The binder covers a surface of a VOC domain-containing protein from Actinomycetota where several strands meet flanking loops. The loops offer prolines, aromatic rings and exposed backbone, while the strands present a mix of nonpolar side chains, histidine and aspartate.

Target sequence: MIVAGVVLDSPDASELAAFYQRLLGWNVVQDEPDWVKLENPAGGPGLSFQTESRYQRPVWPAGPGDPQMSVHLDIHVTDLDQAGLHAEKAGATKADFQPQEDVRVYLDPAGHPFCLFL

Starting minibinder, 69 residues: RRRYERVDRADVDRLPPELLAAVRRAEAEAERRGWSLDYQTVFFIPDARGRPRVLLWKRRPHYFPAPIN

Here is the predicted structure of the unmutated complex.
């Protein structure tokens, strides 16, 4: 068995894929109206984005009754400040809650939290 | 005030009585759920109505696998 990729739900697969293209620089290898796949240049799992009509934007940190994230990306970087500015230029929003100094939490345009770490 | 208020675990016993009681309730709830009380920091985070909520934060390791050198 091989993990071929991770799939992220979104209100608009093409818009979310375009964000991760700007963020990661990965190439599009599948492009359909409600599905886009980016190829991992390192040969590991790719990232795919699918349109979900019932998509609920997660709340982080979640309280009772909030839509929770259950999966998030950890993205290794060499410079948190430089990578954070790059992520913001790509379309991420820095999360208001930052519990650890060695990690920075961002939200992608669909509201998925992800971490930049050294 | 929508800032997160951060209190190190070592300072929890110095909190005003209402906040200390809120921390003790969060600890009791974690124990009822079978969760560890291995946390380093308490955050007071507003809920959807702006009321403070207690989060017991355990520091999370982020690890990029590299050779040991």
């Amino acid at each position: 068995m091989i993990v071929a990729g991770v799939v992220l739900d979104s209100p608009d697969a093409s818009e979310l894929a375009a964000f991760y293209q700007r963020l990661l620089g990965w190439n599009v290898v599948q492009d359909e109206p409600d599905w886009v796949k980016l190829e991992n240049p390192a040969g590991g799992p790719g990232l795919s984005f699918q349109t979900e009509s019932r998509y609920q934007r997660p709340v982080w940190p979640a309280g009772p009754g909030d839509p929770q994230m259950s999966v998030h990306l950890d993205i290794h970087v060499t410079d948190l400040d430089q990578a954070g500015l790059h992520a913001e230029k790509a379309g991420a929003t820095k999360a208001d809650f930052q519990p650890q100094e060695d990690v920075r939490v961002y939200l992608d345009p669909a509201g998925h939290p992800f971490c930049l770490f050294l | 005030r929508r800032r997160y208020e951060r209190v190190d675990r070592a300072d929890v016993d110095r909190l005003p009585p209402e906040l200390l009681a809120a921390v003790r309730r969060a600890e009791a709830e974690a124990e009822r759920r079978g969760w560890s009380l291995d946390y380093q920091t308490v955050f007071f985070i507003p809920d959807a109505r702006g009321r403070p909520r207690v989060l017991l934060w355990k520091r999370r390791p982020h690890y990029f696998p590299a050779p040991i050198n």

All structures and outcomes here are computed rather than measured, so real binding may differ.

At the start, binder residues Tyr4, Phe43, Ile45, Leu55 and Trp57 gather around the target's Phe97. The binder's Arg53 reaches the target loop at Pro61 and Ala62, while its His62 and Phe64 lie against the target's Phe117. Each variant is made from, and compared with, the best design so far, called the parent.

Put simply, S36T is predicted to leave the binder holding the target just as before. Neither serine nor threonine at this binder loop position keeps up any contact with the target, so the added methyl group has nothing there to act on. The parent stays.

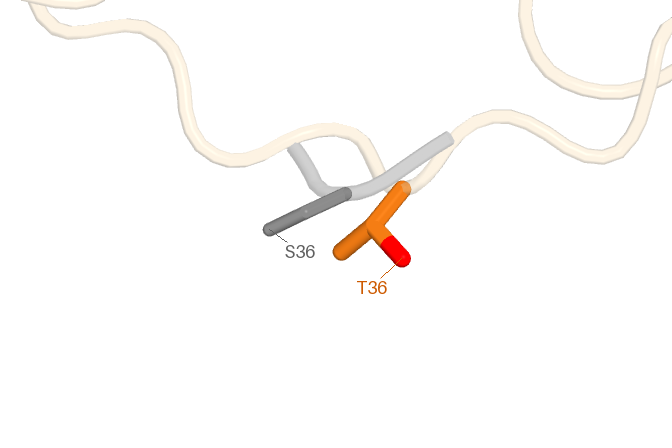
S36T, with the old side chain gray and the new one orange; target residues, blue in close-ups, are too distant to be drawn here. Only one of the repeated predictions is pictured each time, with dashes for its possible hydrogen bonds; the text counts only contacts that most of the models share.

Compared with the parent, the variant carrying I45M shows no real change in predicted affinity and is not kept. On the binder's second strand, methionine meets the target's Pro61 and Phe97 just as isoleucine does. The pose shifts and the binder's Trp57 and His62 shed some contacts, but either nonpolar side chain appears to serve.

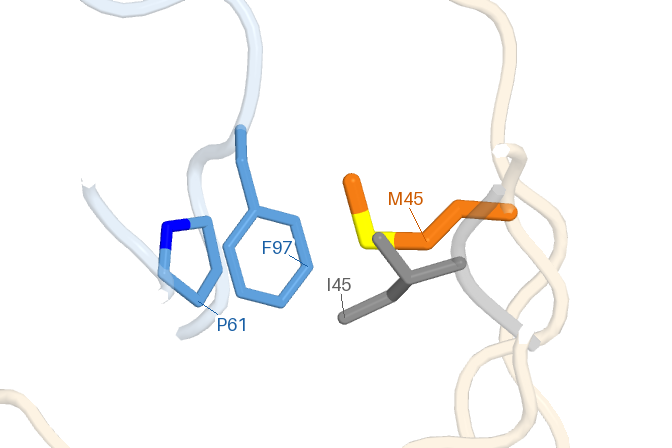
I45M beside the target's Pro61 and Phe97.

When F43T, R59F and F64V are introduced together, predicted binding is weakened, and the parent stays. In the parent, Phe43 rests against the target's Phe97 and Pro99, Arg59 forms a salt bridge with the target's Asp102, and Phe64 covers the target's His76 and Phe117. The variant cannot be placed reliably, so its contacts are unknown. Smaller side chains and a lost charge could each contribute.

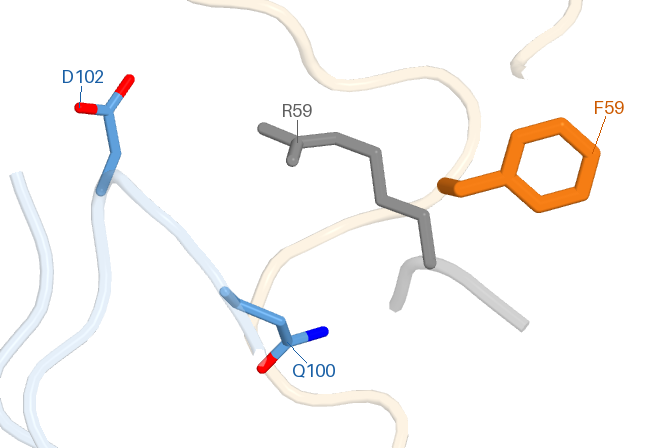
R59F with the target's Gln100 and Asp102.

Swapping in P67R is expected to leave an equally good binder. Neither residue, on the binder's fourth strand, engages the target consistently, so the new charge seems to find no lasting partner in this design. The replacement is not adopted here.

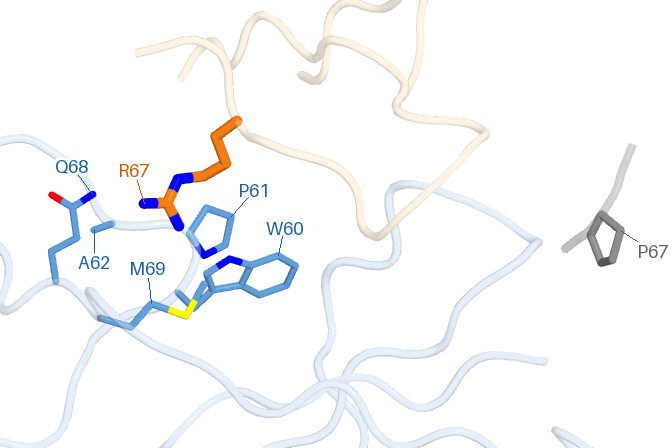
P67R near the target's Trp60, Pro61, Ala62, Gln68 and Met69, with the old binder laid onto the new pose.

Introduced together, R53M and W57V impair predicted binding and are dropped. Both sit on the binder's third strand, where Arg53 hydrogen bonds to the target backbone at Pro61 and Ala62, and Trp57 spans the target's Phe97, Pro99 and Gln100, hydrogen bonding to the last. The variant's placement is uncertain. Valine plausibly cannot cover what the indole does, though the two replacements are not separated.

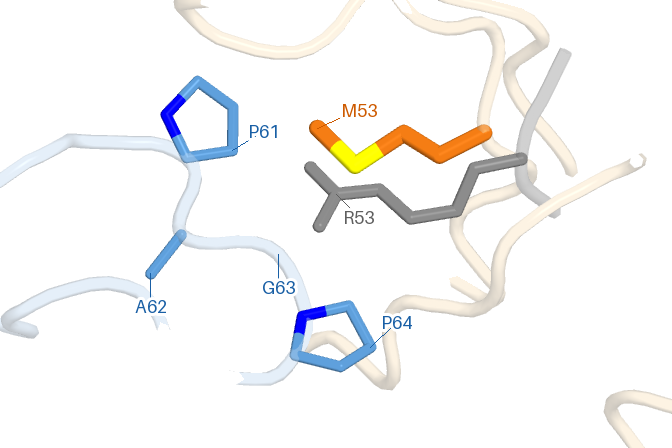
R53M beside the target loop from Pro61 to Pro64.

In short, F43M with I45S makes the modelled binder stick less tightly, and the parent stands. The original second-strand residues both touch the target's Phe97, with Phe43 also reaching its Pro99 and Ile45 its Pro61. No dependable pose emerges for the variant. Exchanging them for a flexible chain and a small polar group probably erodes this hydrophobic patch.

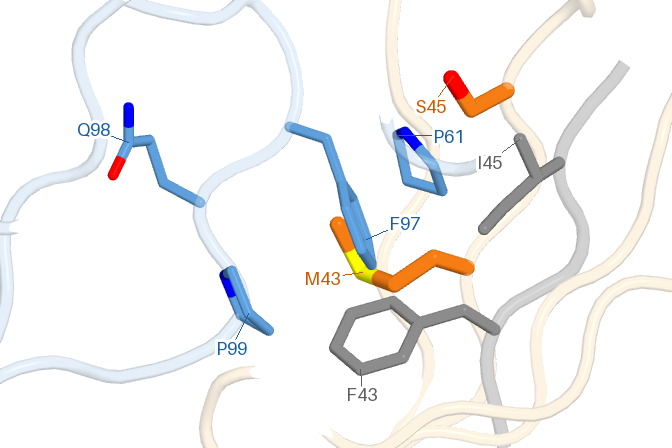
F43M and I45S with the target's Pro61, Phe97, Gln98 and Pro99.

Relative to the parent, the variant with F43D and Y63L shows a loss of predicted affinity and is discarded. The binder's Tyr63, on the fourth strand, only grazes the target's Phe117, whereas its Phe43 sits against the target's Phe97 and Pro99. A carboxylate in that nonpolar setting is the likelier problem, but this is an inference, with two changes and no trustworthy structure.

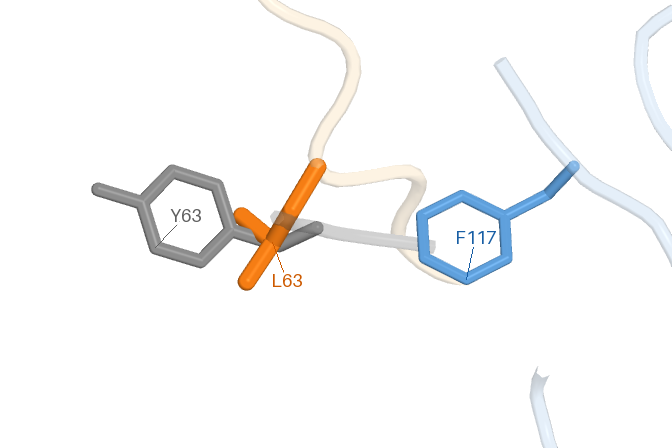
Y63L near the target's Phe117, with the variant laid onto the earlier design's pose.

When R53L, R59S and H62A enter the parent, computed binding is essentially unchanged, and none is retained. Leu53 trades backbone hydrogen bonds for packing against the target's Pro61 and Gly63. Ser59 still meets the target's Gln100 but loses the bridge to Asp102, and Ala62 keeps the target's Phe117 while releasing Asp74 and Val103. The binder's Trp57 loses contacts too. These polar interactions look dispensable, unless the leucine is compensating for them.

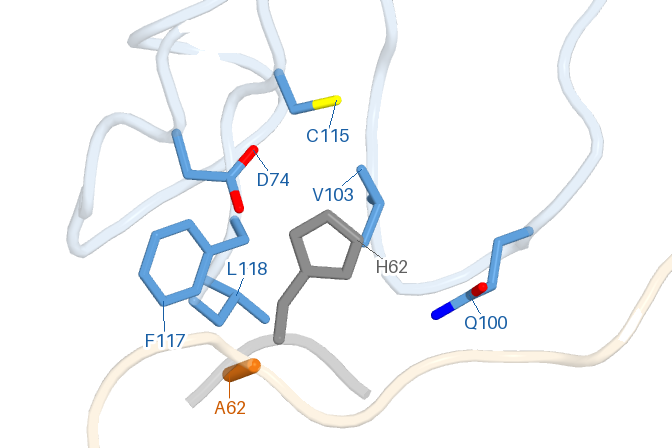
H62A among the target's Asp74, Gln100, Val103, Cys115 and Phe117.

Swapping in R53Y and W57V is predicted to give a weaker binder, so the parent remains. The arginine that bonds to the target backbone and the indole over the target's Pro99 are both removed, and the new contacts cannot be trusted. W57V is common to two weakened variants, while leucine was tolerated at binder position 53, which points toward the tryptophan without isolating it.

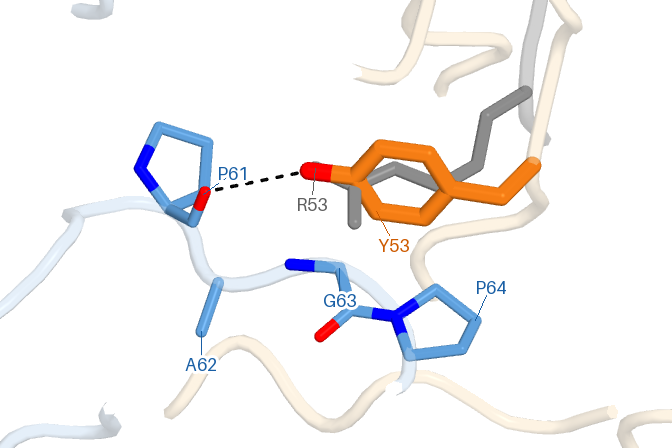
R53Y alongside the target's Pro61, Ala62, Gly63 and Pro64.

Introduced into the binder together, R53M, P61F and P67R improve predicted binding, and this variant becomes the parent. The binder's own Pro61, in a loop, had no stable contact, but Phe61 settles among the target's Trp60, Met69, His72, Pro113 and Cys115, a largely nonpolar pocket suited to an aromatic ring. Met53 gives up the backbone hydrogen bonds and lies against the target's Gly63, and Arg67 meets the target's Pro64.

The pose also shifts. The binder's Arg49 and Arg60 gain salt bridges to the target's Asp66 and Asp74, respectively, while its Trp57 lets go of Gln100 and its Arg59 of Asp102. Filling the pocket is the most plausible source of the gain, though this variant alone cannot assign credit.

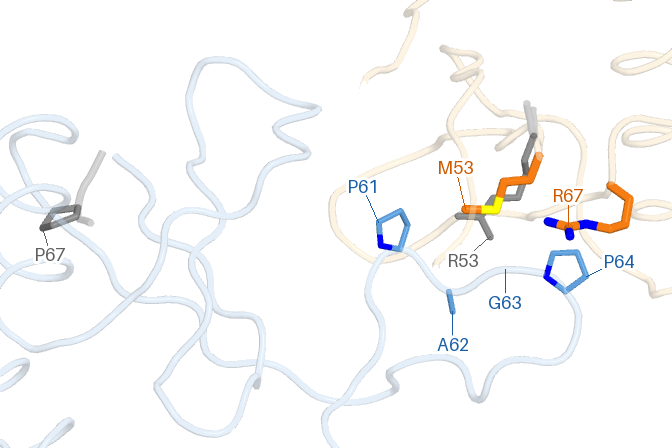
R53M and P67R with the target loop from Pro61 to Pro64.

Simply put, Y4W leaves the modelled binder sticking much as before, and it is not kept. In this binder loop, both rings touch the target's Phe97, and a hydrogen bond merely moves from the target backbone at Gln98 to Asp96. Elsewhere the binder's Ile45 regains the target's Pro61, and its Arg49 loses the salt bridge. The larger ring brings no evident advantage.

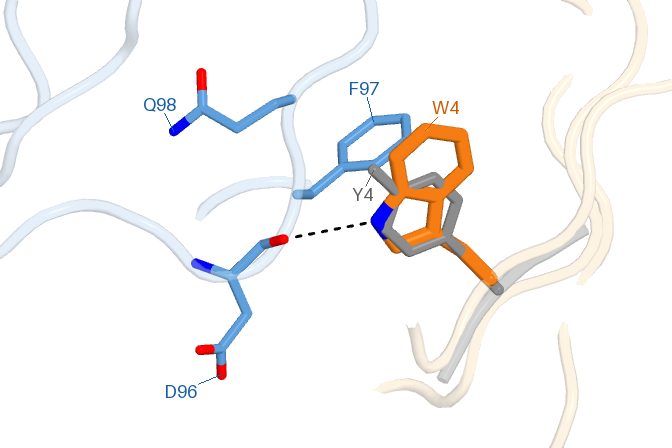
Y4W with the target's Asp96, Phe97 and Gln98.

Against the parent, the binder carrying F43Q shows a large loss of predicted affinity and is rejected. The phenyl ring had lain against the target's Phe97 and Pro99, and with glutamine the binder has no well-defined placement. This single replacement shows that binder position 43 matters, presumably because a polar amide cannot supply a flat nonpolar face. That fits the earlier losses involving threonine, methionine and aspartate here.

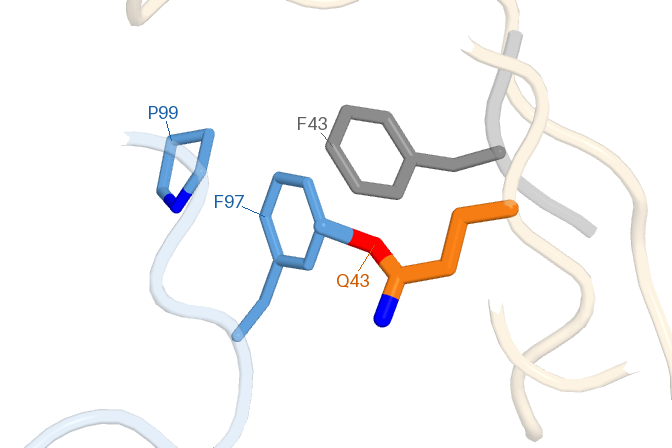
F43Q beside the target's Phe97 and Pro99.

When A10D is introduced, predicted binding stays about the same, and the parent is kept. The position lies in the binder's first helix and makes no sustained target contact with either residue. The binder's Phe61 loses touch with the target's Met69, and the bridge from its Arg49 to the target's Asp66 again lapses without apparent cost.

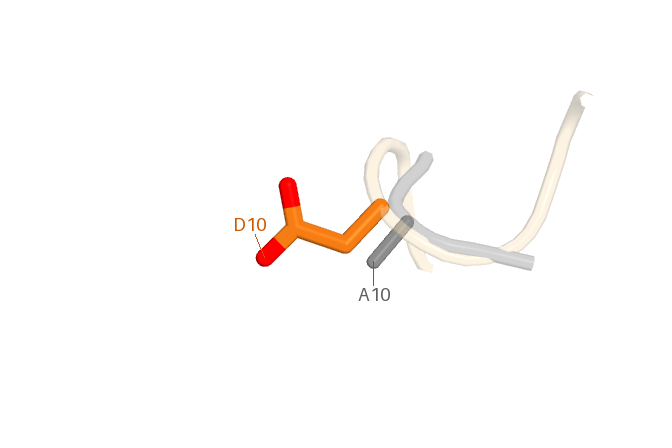
A10D, with no target residue near enough to be drawn.

Swapping in A48L and R49V is expected to leave a much weaker binder, and neither is carried forward. In this binder loop, Ala48 only brushes the target's Val59, and Arg49 pairs with the target's Asp66. The variant cannot be positioned with confidence. Since that salt bridge has lapsed harmlessly before, the contacts do not explain so large a loss; crowding or an altered loop shape might.

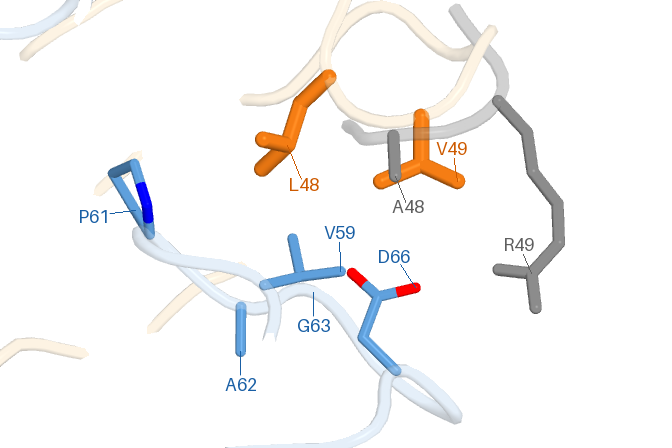
A48L and R49V near the target's Val59, Pro61, Ala62, Gly63 and Asp66.

Together, R33Q and I45M improve computed binding, and both pass into the new parent. Position 33, in the binder's second helix, has no regular target contact before or after. Ile45 touched only the target's Phe97 in the outgoing parent, whereas Met45 also reaches the target's Pro61. Other contacts rearrange, with the binder's Phe61 exchanging the target's Met69 for Val105. Methionine's length may help in the shifted pose, having added nothing when isoleucine already reached both partners. However, regaining that contact brought no benefit in the Y4W variant, and R33Q may contribute.

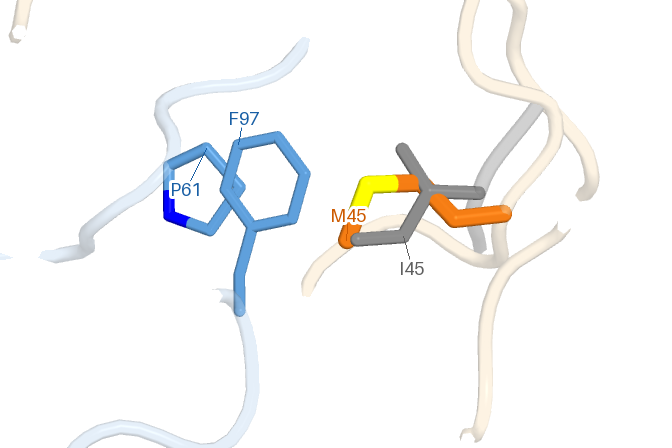
I45M with the target's Pro61 and Phe97.

Put simply, F61G is predicted to make the binder stick less tightly, so phenylalanine stays. Its ring contacts the target's Trp60, His72, Val105, Pro113 and Cys115, and glycine holds on to none of them. This lone replacement supports the value of filling the pocket, although glycine may also loosen the binder loop.

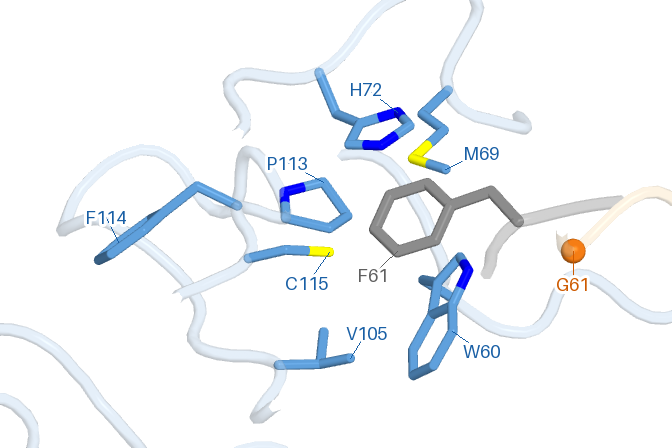
F61G among the target's Trp60, Met69, His72, Val105, Pro113 and Cys115.

Compared with the parent, the variant carrying Y63M shows a gain in predicted affinity and takes its place. On the binder's fourth strand, tyrosine touched the target's Pro61 and hydrogen bonded to the backbone of Ala62. Methionine instead lies against the target's Trp60 and Phe97, and the binder's Met53, Arg60 and Pro65 pick up contacts. A flexible nonpolar chain linking two target aromatics appears to be worth more than the hydrogen bond.

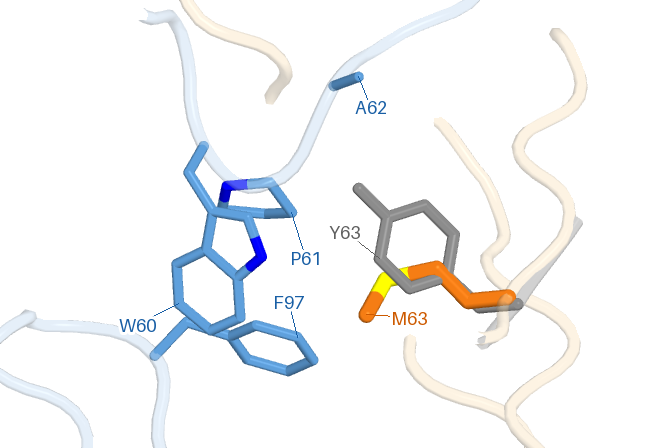
Y63M with the target's Trp60, Pro61, Ala62 and Phe97.

When R3A, L55Y and R60M are introduced, predicted binding is greatly weakened, and the parent stays. Binder position 3 has no persistent target contact either way. On the third strand, Tyr55 keeps the target's Pro61 and adds a hydrogen bond to the backbone of Ala62, but loses leucine's contact with Phe97. In the following loop, Met60 retains the backbone hydrogen bond to the target's Gln100 but cannot pair with Asp74. Either the lost packing or the lost charge pair could be responsible.

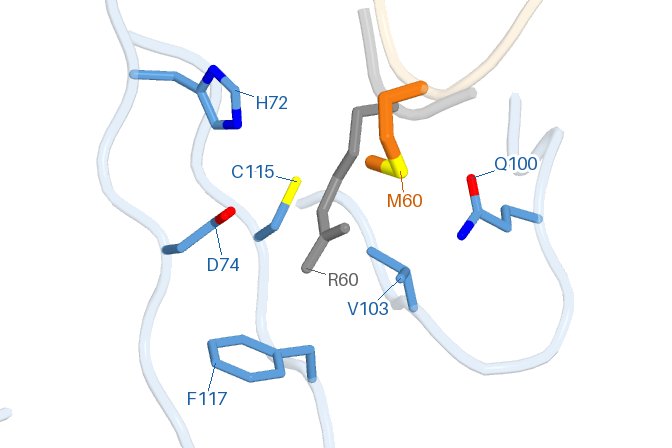
R60M among the target's His72, Asp74, Gln100, Val103, Cys115 and Phe117.

The best design overall carries R33Q, I45M, R53M, P61F, Y63M and P67R. It is predicted to bind far better than the starting design, with a confidently modelled interface.

Final sequence: RRRYERVDRADVDRLPPELLAAVRRAEAEAERQGWSLDYQTVFFMPDARGRPMVLLWKRRFHMFPARIN

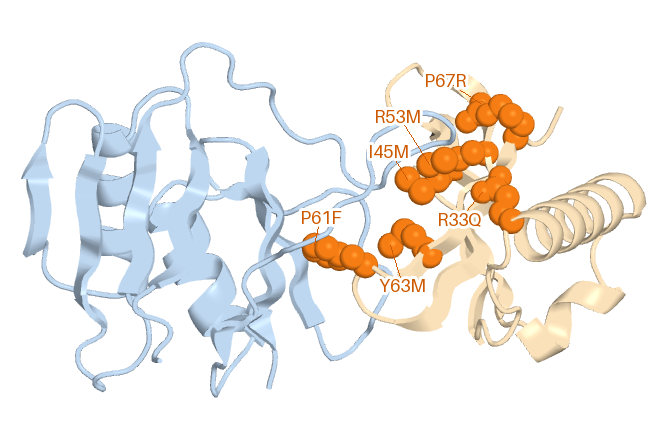
The whole final complex, with the target pale blue, the binder pale orange and side chains that differ from the start as orange spheres.

The predictions favor a binder that surrounds the target's Phe97 with nonpolar side chains and fills the pocket beside its Trp60. The clearest evidence is for phenylalanine at binder positions 43 and 61 and for methionine at 63, which links the two regions. Evidence from combined replacements also supports the binder's Met45 and Leu55 across the target's Pro61 and Phe97, a large aromatic at 57 over the target's Pro99, and arginine at 60 opposite the target's Asp74.

The predictions disfavor polar residues at binder position 43, an emptied pocket at 61, and the combinations that shrink Trp57 or put leucine and valine at 48 and 49. The single replacements at binder positions 4, 10 and 36 make little difference. On this surface, well-fitted nonpolar contact generally appears to count for more than an extra hydrogen bond at the rim.